Engineer: The target is a bacterial DUF4258 domain-containing protein: MLDVVFIWNEEPGGNVEHIADNNLYPEDIECAYETALRFGISRSSGRQIFYGQAGDDSEILVVYEELDATTWYVVTAYRVGEEG

The starting binder is a nanobody: QVQLVESGGGLVQAGGSLRLSCAASGRTSNINAMGWFRQAPGKEREIVGAIARVRGPTYYADSVRGRVTISRDYAQNTVYLQMNSLKPEDTAVYYCAAGLYVELIPSGLRVEYDYWGQGTQVTVSS

Predicted starting complex, target first:
């Protein structure tokens, strides 16, 4: 059970489509959060980030916004070292 | 920028209690951990405890474990240090610190402390 609810927008232009461009899906993000140990702020964008492991054990960086303390919106996510 | 202001220090008799407050202002949404430190005259600054923003895990130094509690408000703009059963050796200047980066580890929290307050004096008389 996650202690955070992730908001997923499945409409065109939404965040599900956006992370799918990086071959990541909501379940990868939720999997990474369950074991996430590192939290910070992106130096390039100033947005909140965490690191975790996707379903295939690859490390991902997740960029998110807190809508409130327990409700998060994923802005983007990508595998560490494979941004592009 | 983040500014931190400690308050609540003072003189208290041994066995007493005291609650310190740390008010954060500025870009506080970027803070991922807050900690309390203390420094007695002639000694090195030491951690008292810390709390992470996400999930709220805490760490306490062995010298104060069981006697102190760190808590925070919902927005995480203010962090408190409740100290009970105070001893003369708790006499020190207490500092609040904030970090933008935190790693949760089995032994506690690893925090890069980016911002520091000016400190508040706590004096415990026998």
């Amino acid at each position: 059970m996650l202690d955070v609810v992730f908001i997923w927008n499945e409409e065109p232009g939404g965040n599900v489509e956006h992370i799918a461009d990086n071959n990541l899906y909501p379940e990868d993000i939720e999997c990474a959060y369950e074991t996430a140990l590192r939290f910070g702020i992106s130096r390039s964008s100033g947005r909140q980030i965490f690191y975790g492991q996707a379903g295939d054990d690859s490390e991902i960086l997740v960029v998110y916004e807190e809508l409130d303390a327990t409700t998060w919106y994923v802005v983007t996510a990508y595998r560490v070292g494979e941004e592009g | 920028q983040v500014q931190l202001v400690e308050s609540g220090g003072g003189l208290v008799q041994a066995g007493g209690s005291l609650r310190l407050s740390c008010a954060a202002s500025g870009r506080t949404s970027n803070i991922n951990a807050m900690g309390w430190f203390r420094q007695a005259p002639g000694k090195e600054r030491e951690i008292v405890g810390a709390i992470a923003r996400v999930r709220g895990p805490t760490y306490y130094a062995d010298s104060v474990r069981g006697r102190v509690t760190i808590s925070r408000d919902y927005a995480q703009n203010t962090v408190y240090l409740q100290m009970n059963s105070l001893k003369p050796e708790d006499t020190a200047v207490y500092y609040c610190a904030a970090g933008l980066y935190v790693e949760l580890i089995p032994s506690g929290l690893r925090v890069e402390y980016d911002y520091w307050g000016q400190g508040t004096q706590v004096t415990v008389s026998s």

Where does it sit?

Analyst: Along the target strand from R38 to I41. With residues numbered sequentially along each chain, the binder's V102 and L104, in CDR3, make backbone hydrogen bonds to target F39 and L37. CDR1 touches F39 and I41, while CDR2 reaches Y33, E66 and W72. Every structure and outcome here is computed, and none is measured.

Engineer: The first trial makes R55→M in CDR2 and L100→M in CDR3. R55 lies against target Y33 and hydrogen-bonds to the backbone of Y33 and A36; L100 grazes F39, G40 and I41. Is the variant a stronger or weaker binder?

Analyst: Weaker, by prediction, so the starting sequence remains the working design. M55 trades those bonds for contact with target M1, M100 rests on I41, and binder V54 gains a backbone bond to L2. These contacts don't reveal which change hurts.

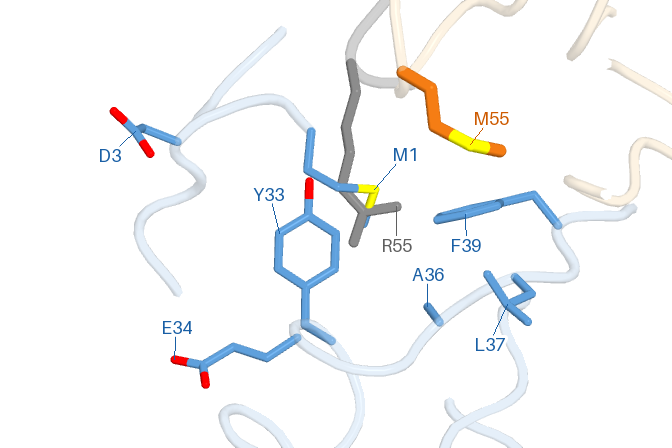
R55→M near target M1, Y33 and A36, with the old side chain gray, the new one orange and target residues blue. Throughout, dashed lines are the polar contacts of just the one model drawn; some don't hold up in repeat predictions, and the text doesn't count them.

Engineer: Take N32→F in CDR1 and Y101→F in CDR3. Both old residues touch target F39, and Y101 also meets R38. What is that likely to do to binding?

Analyst: Likely enhance it, and both changes are kept. F32 covers target F39, G40, I41 and Q48, while F101 spans R38, F39, G40, I49 and Y51. Binder L100 gains a backbone bond to I41. Nonpolar rings probably suit this largely hydrophobic face, especially where glycine leaves room.

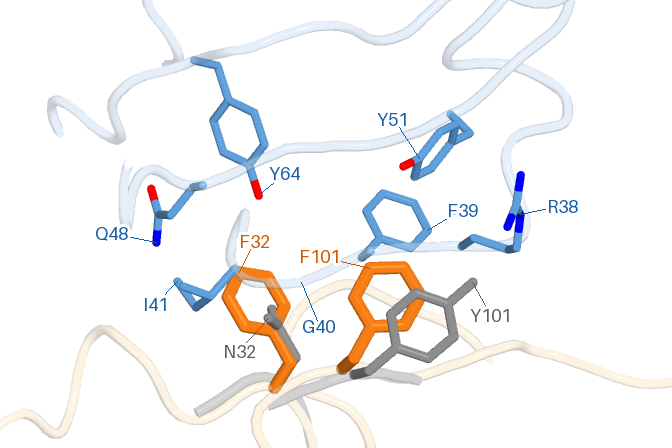
Y101→F and N32→F beside target F39, G40, I41 and Y51.

Engineer: Binder N30 rests on target I41, and F101 covers the patch around G40. Tell me what N30→T with F101→P does to affinity.

Analyst: Predicted affinity drops sharply, so neither is kept. No reliable pose emerges. Proline removes the aromatic ring and may distort the backbone pairing alongside it, though T30 could contribute.

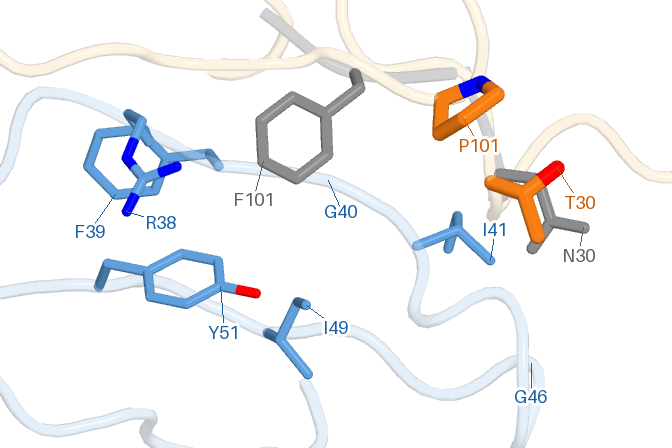
F101→P and N30→T laid onto the earlier pose, near target G40, I41 and Y51.

Engineer: Now V54→L and R55→Y. V54 sits against target F39 and W72, and R55 still bonds to Y33 and A36. Stronger or weaker?

Analyst: Neither: it is predicted about on par, and the working design stays. L54 keeps both contacts and adds packing and a backbone bond with target L2. Y55 touches M1, A36 and F39, bonding only to A36. Gains and losses may cancel.

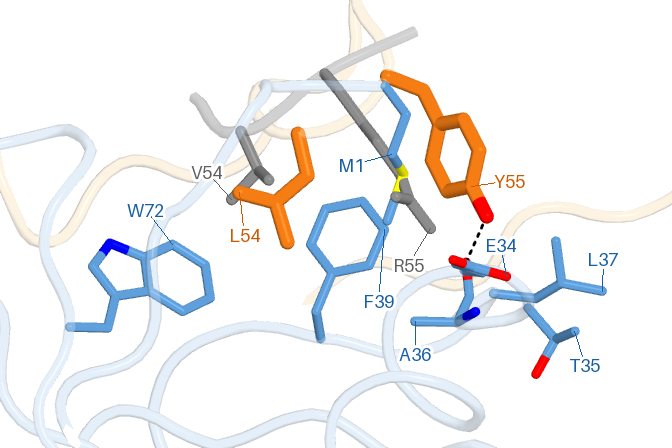
R55→Y and V54→L near target M1, A36, F39 and W72.

Engineer: What are S29→K and L104→F likely to do? The backbone of S29 bonds to target Q48, and L104 lies on L37.

Analyst: Likely enhance binding, and both carry forward. The backbone bonds survive, K29 adds a hydrogen bond to the backbone of target E66, and F104 reaches F39 as well as L37. Either the added bond or the broader hydrophobic cover could be responsible.

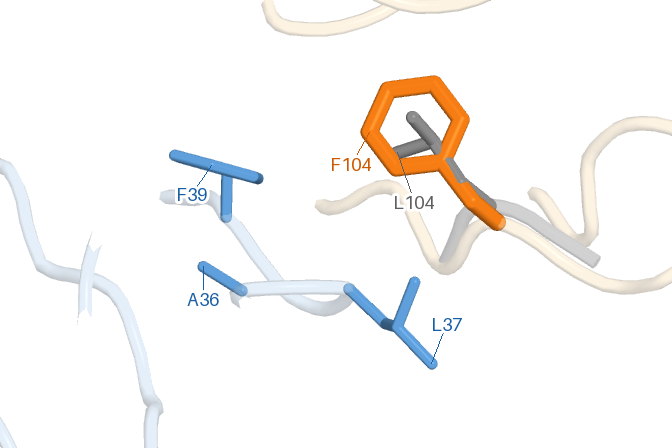
L104→F beside target L37 and F39.

Engineer: Tell me what G56→L with F104→D does to affinity. G56 has no lasting contact, while F104 covers target L37 and F39.

Analyst: It lowers predicted affinity, and both are dropped. L56 reaches target F39, but D104 loses it, holding only L37. A carboxylate probably fits this greasy spot poorly.

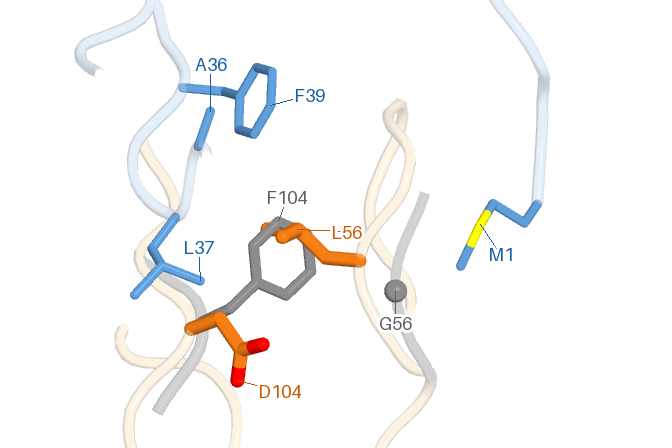
F104→D and G56→L near target L37 and F39.

Engineer: Next come R55→G and I105→T. R55 touches target M1 and bonds to Y33 and A36; I105 makes no consistent contact. Stronger or weaker?

Analyst: Stronger in the prediction, and both join the working design. G55 only brushes target M1 and L2, T105 stays clear, and binder V54 gains a backbone bond to L2. The arginine's bonds appear dispensable. Glycine may let CDR2 settle, but the L2 bond also formed with M55, so it cannot explain the gain alone.

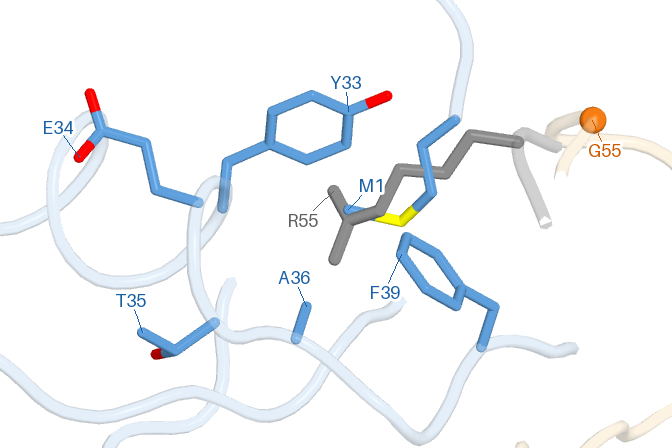
R55→G near target M1, Y33 and A36.

Engineer: What are V54→P and L100→H likely to do? V54 bonds to target L2 and touches F39 and W72; L100 bonds to and lies against I41.

Analyst: Likely diminish binding greatly, so both are discarded. P54 loses its contacts. H100 keeps the I41 backbone bond, and it and binder D114 engage target R43, while CDR1 loses contact with I41 and Q48. Proline has no backbone NH to donate, which may loosen CDR2 and shift the binder.

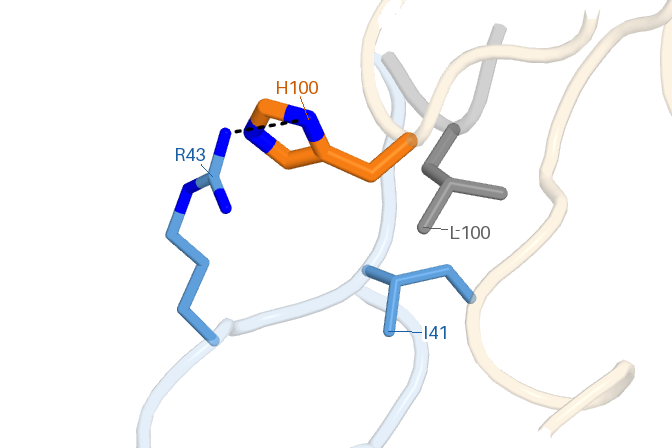
L100→H beside target I41 and R43.

Engineer: Tell me what F32→Y with F101→S does to affinity. These two rings cover target F39, G40 and their neighbors.

Analyst: It falls steeply in the prediction, and neither stays. The model finds no convincing pose. Losing one ring and adding a hydroxyl to the other plausibly spoils the hydrophobic center.

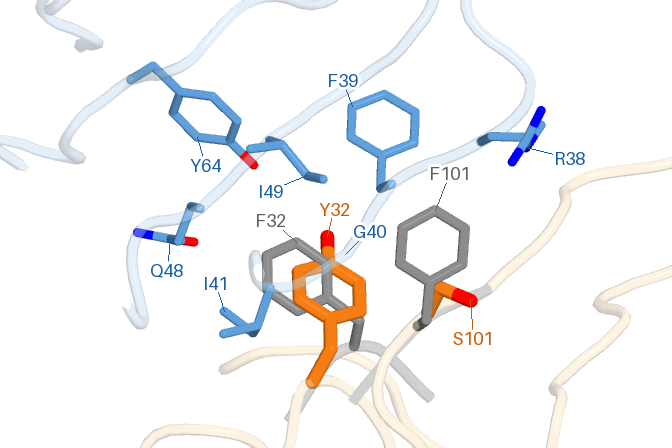
F32→Y and F101→S near target F39, G40 and I41.

Engineer: Consider K29→T and E103→R. The backbone of K29 bonds to target Q48, and E103 lies against R38. Stronger or weaker?

Analyst: Much weaker, as modelled, so both are set aside. The binder has no dependable placement. Arginine may repel target R38, although T29 is not tested separately.

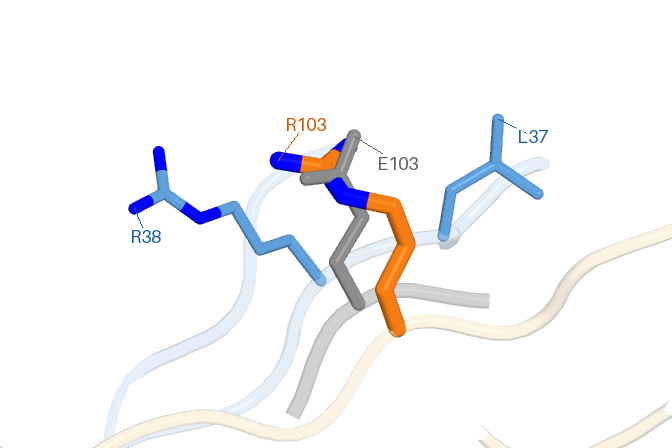
E103→R near target L37 and R38.

Engineer: What is V54→P likely to do alongside G56→A? V54 holds target L2, F39 and W72, while G56 skims M1.

Analyst: Likely diminish binding severely; the working design stands. P54 just grazes L2, and A56 makes no stable contact. Again CDR1 loses contact with I41 and Q48 as binder D114 pairs with target R43. The same shift with a different partner change points to the proline.

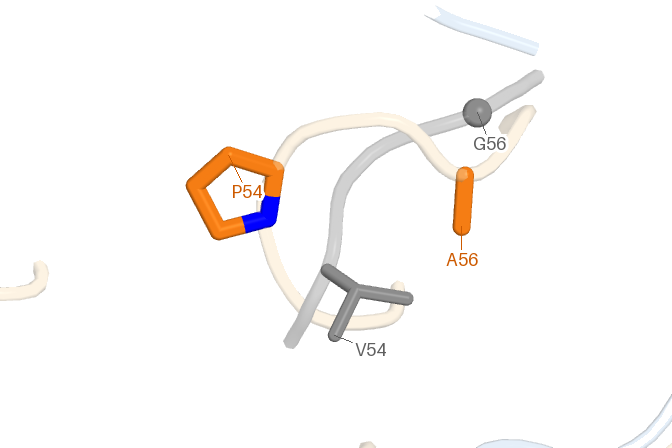
V54→P and G56→A, with the old binder laid onto the new pose and no target residue close enough to draw.

Engineer: Tell me what V54→L with E103→D does to affinity. V54 has those same three partners, and E103 rests on target R38.

Analyst: It greatly lowers computed affinity, and neither is adopted. Both new residues keep the old contacts, leaving the drop unexplained. L54 was tolerated earlier, which casts suspicion on the shorter D103, but position 55 differed then.

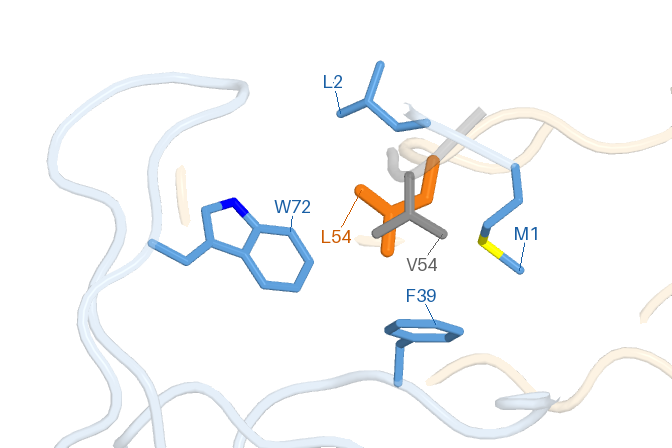
V54→L beside target L2, F39 and W72.

Engineer: Then R53→S and V54→Y. R53 forms a salt bridge with target E66, beside V54's contacts with L2, F39 and W72. Stronger or weaker?

Analyst: Predicted far weaker, so both are dropped. S53 loses the salt bridge. Y54 holds L2 and hydrogen-bonds to E66, but leaves F39 and W72. One hydrogen bond probably cannot replace both a charge pair and hydrophobic packing.

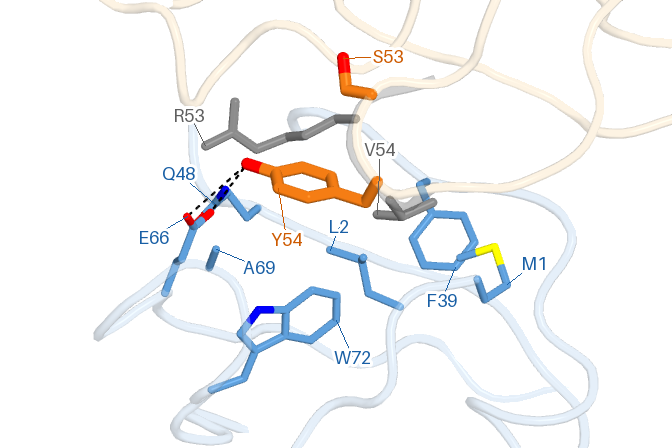
V54→Y and R53→S near target L2, F39, E66 and W72.

Engineer: What are V102→Y and F104→Y likely to do? Both old residues touch target F39 and pair with the target backbone, and F104 also covers L37.

Analyst: Likely diminish binding, and neither is retained. The backbone bonds persist and Y102 still touches F39, but Y104 loses it, as D104 did. A polar group at 104 may be unwelcome, though bulk at 102 could also matter.

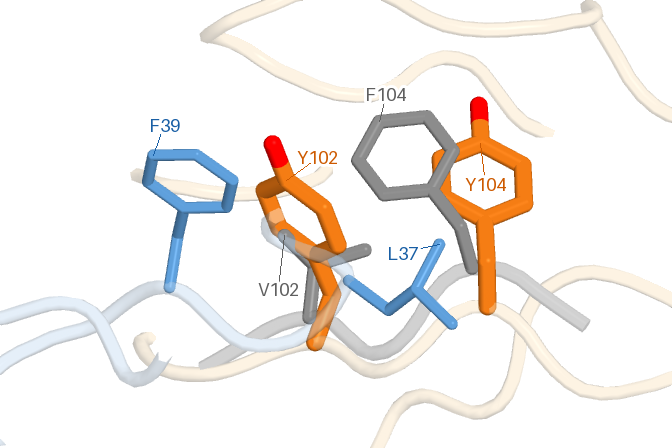
V102→Y and F104→Y beside target L37 and F39.

Engineer: Tell me what F32→L with F101→Y does to affinity. F32 spans target F39 to I41 plus Q48; F101 spans R38 to G40 plus I49 and Y51.

Analyst: It lowers affinity in the model, so both phenylalanines stay. L32 keeps only F39 and G40, and Y101 only R38. Leucine seems too small to cover its patch, and the hydroxyl may keep the ring at 101 from seating.

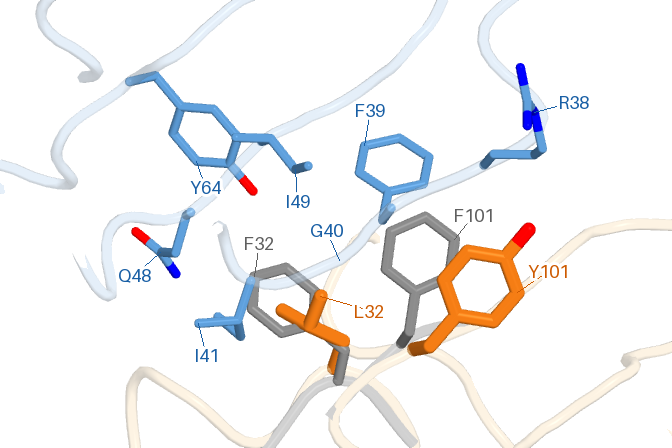
F32→L and F101→Y near target R38, F39, I41 and I49.

Engineer: How about F101→L and V102→L? F101 covers that same patch, and V102 packs against and bonds to target F39. Stronger or weaker?

Analyst: Expected to be far weaker, and neither carries forward. No trustworthy pose appears. Hydrophobicity alone seems insufficient: 101 may need a flat ring, or 102 may need valine's strand-favoring shape.

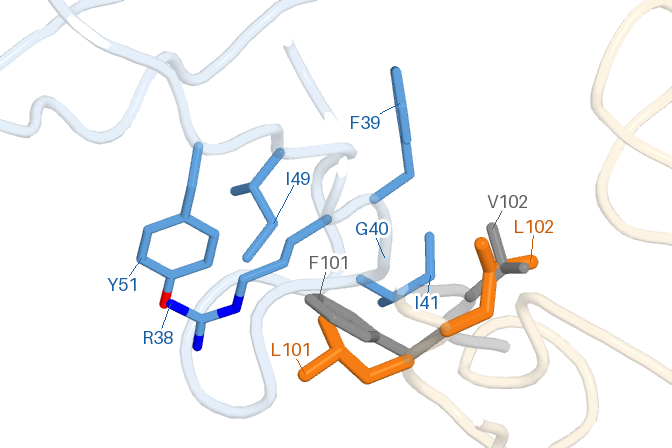
F101→L and V102→L near target F39, G40, I49 and Y51.

Engineer: What is V54→L likely to do with F101→R? Both old residues touch target F39, with V54 also on W72 and F101 also on R38.

Analyst: Likely diminish binding drastically, so both are left out. The pose is again uncertain. A positive charge on a hydrophobic patch beside target R38 is the likelier cause, although L54 is not cleared.

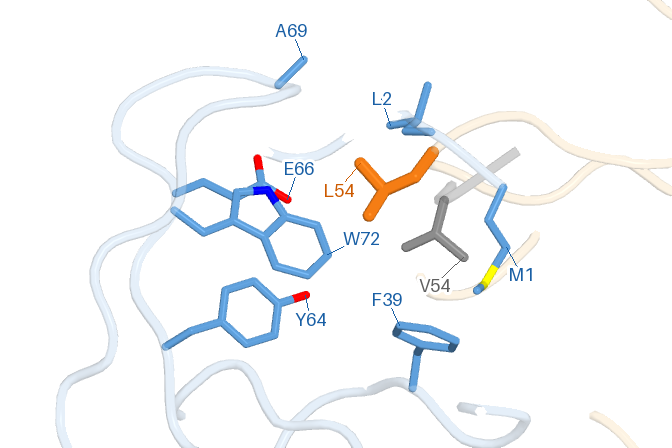
V54→L laid onto the earlier pose, near target L2, F39 and W72.

Engineer: Tell me what K29→S with F101→Y does to affinity. K29 bonds to target Q48, and F101 reaches from R38 across to I49 and Y51.

Analyst: It lowers predicted affinity, and the working design is unchanged. S29 keeps the Q48 bond, while Y101 touches only F39 and G40. Every tyrosine seen at 101 misses I49 and Y51, which suggests the hydroxyl is the problem.

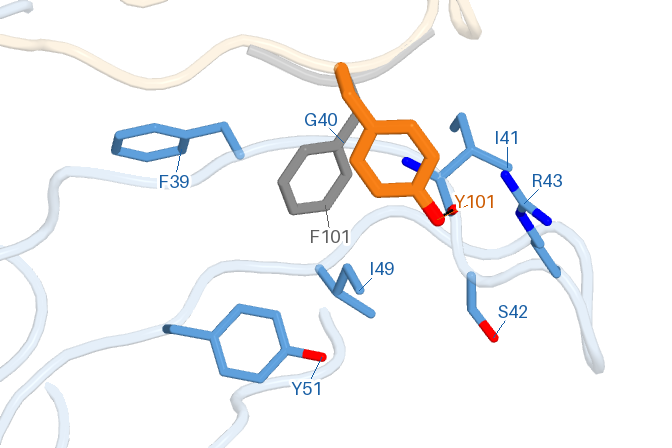
F101→Y near target F39, G40, I49 and Y51.

Engineer: Which design is best overall?

Analyst: The one carrying S29→K, N32→F, R55→G, Y101→F, L104→F and I105→T. It is predicted to bind far better than the start, with a confidently modelled interface: QVQLVESGGGLVQAGGSLRLSCAASGRTKNIFAMGWFRQAPGKEREIVGAIARVGGPTYYADSVRGRVTISRDYAQNTVYLQMNSLKPEDTAVYYCAAGLFVEFTPSGLRVEYDYWGQGTQVTVSS

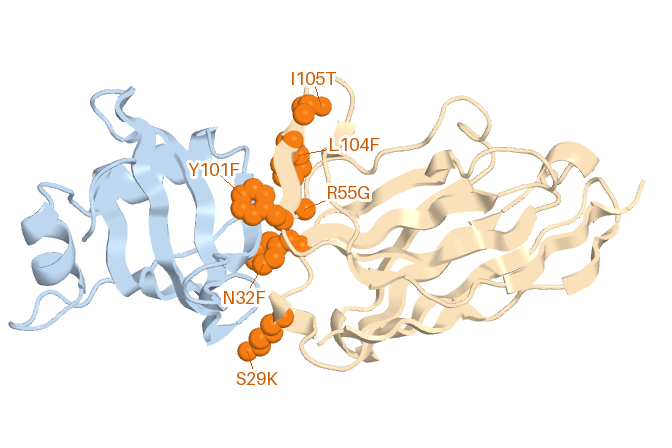
The whole final complex, with the target pale blue, the binder pale orange and side chains that differ from the start as orange spheres.

Engineer: So what does this target want?

Analyst: The predictions favor backbone pairing from binder positions 100, 102 and 104 to target I41, F39 and L37, with hydrophobic cover around F39. That means phenylalanine at 32, 101 and 104, with L100 and V102 retained. In CDR2 they favor a compact nonpolar residue at 54 against target F39 and W72, arginine at 53 for E66, and glycine at 55. At the edges, they favor keeping K29 near Q48, N30 on I41 and glutamate at 103 beside R38.

They disfavor proline at 54, anything tried in place of F101, polar groups at 104, and arginine or aspartate at 103. Because the changes came in pairs, each single-position preference remains an inference.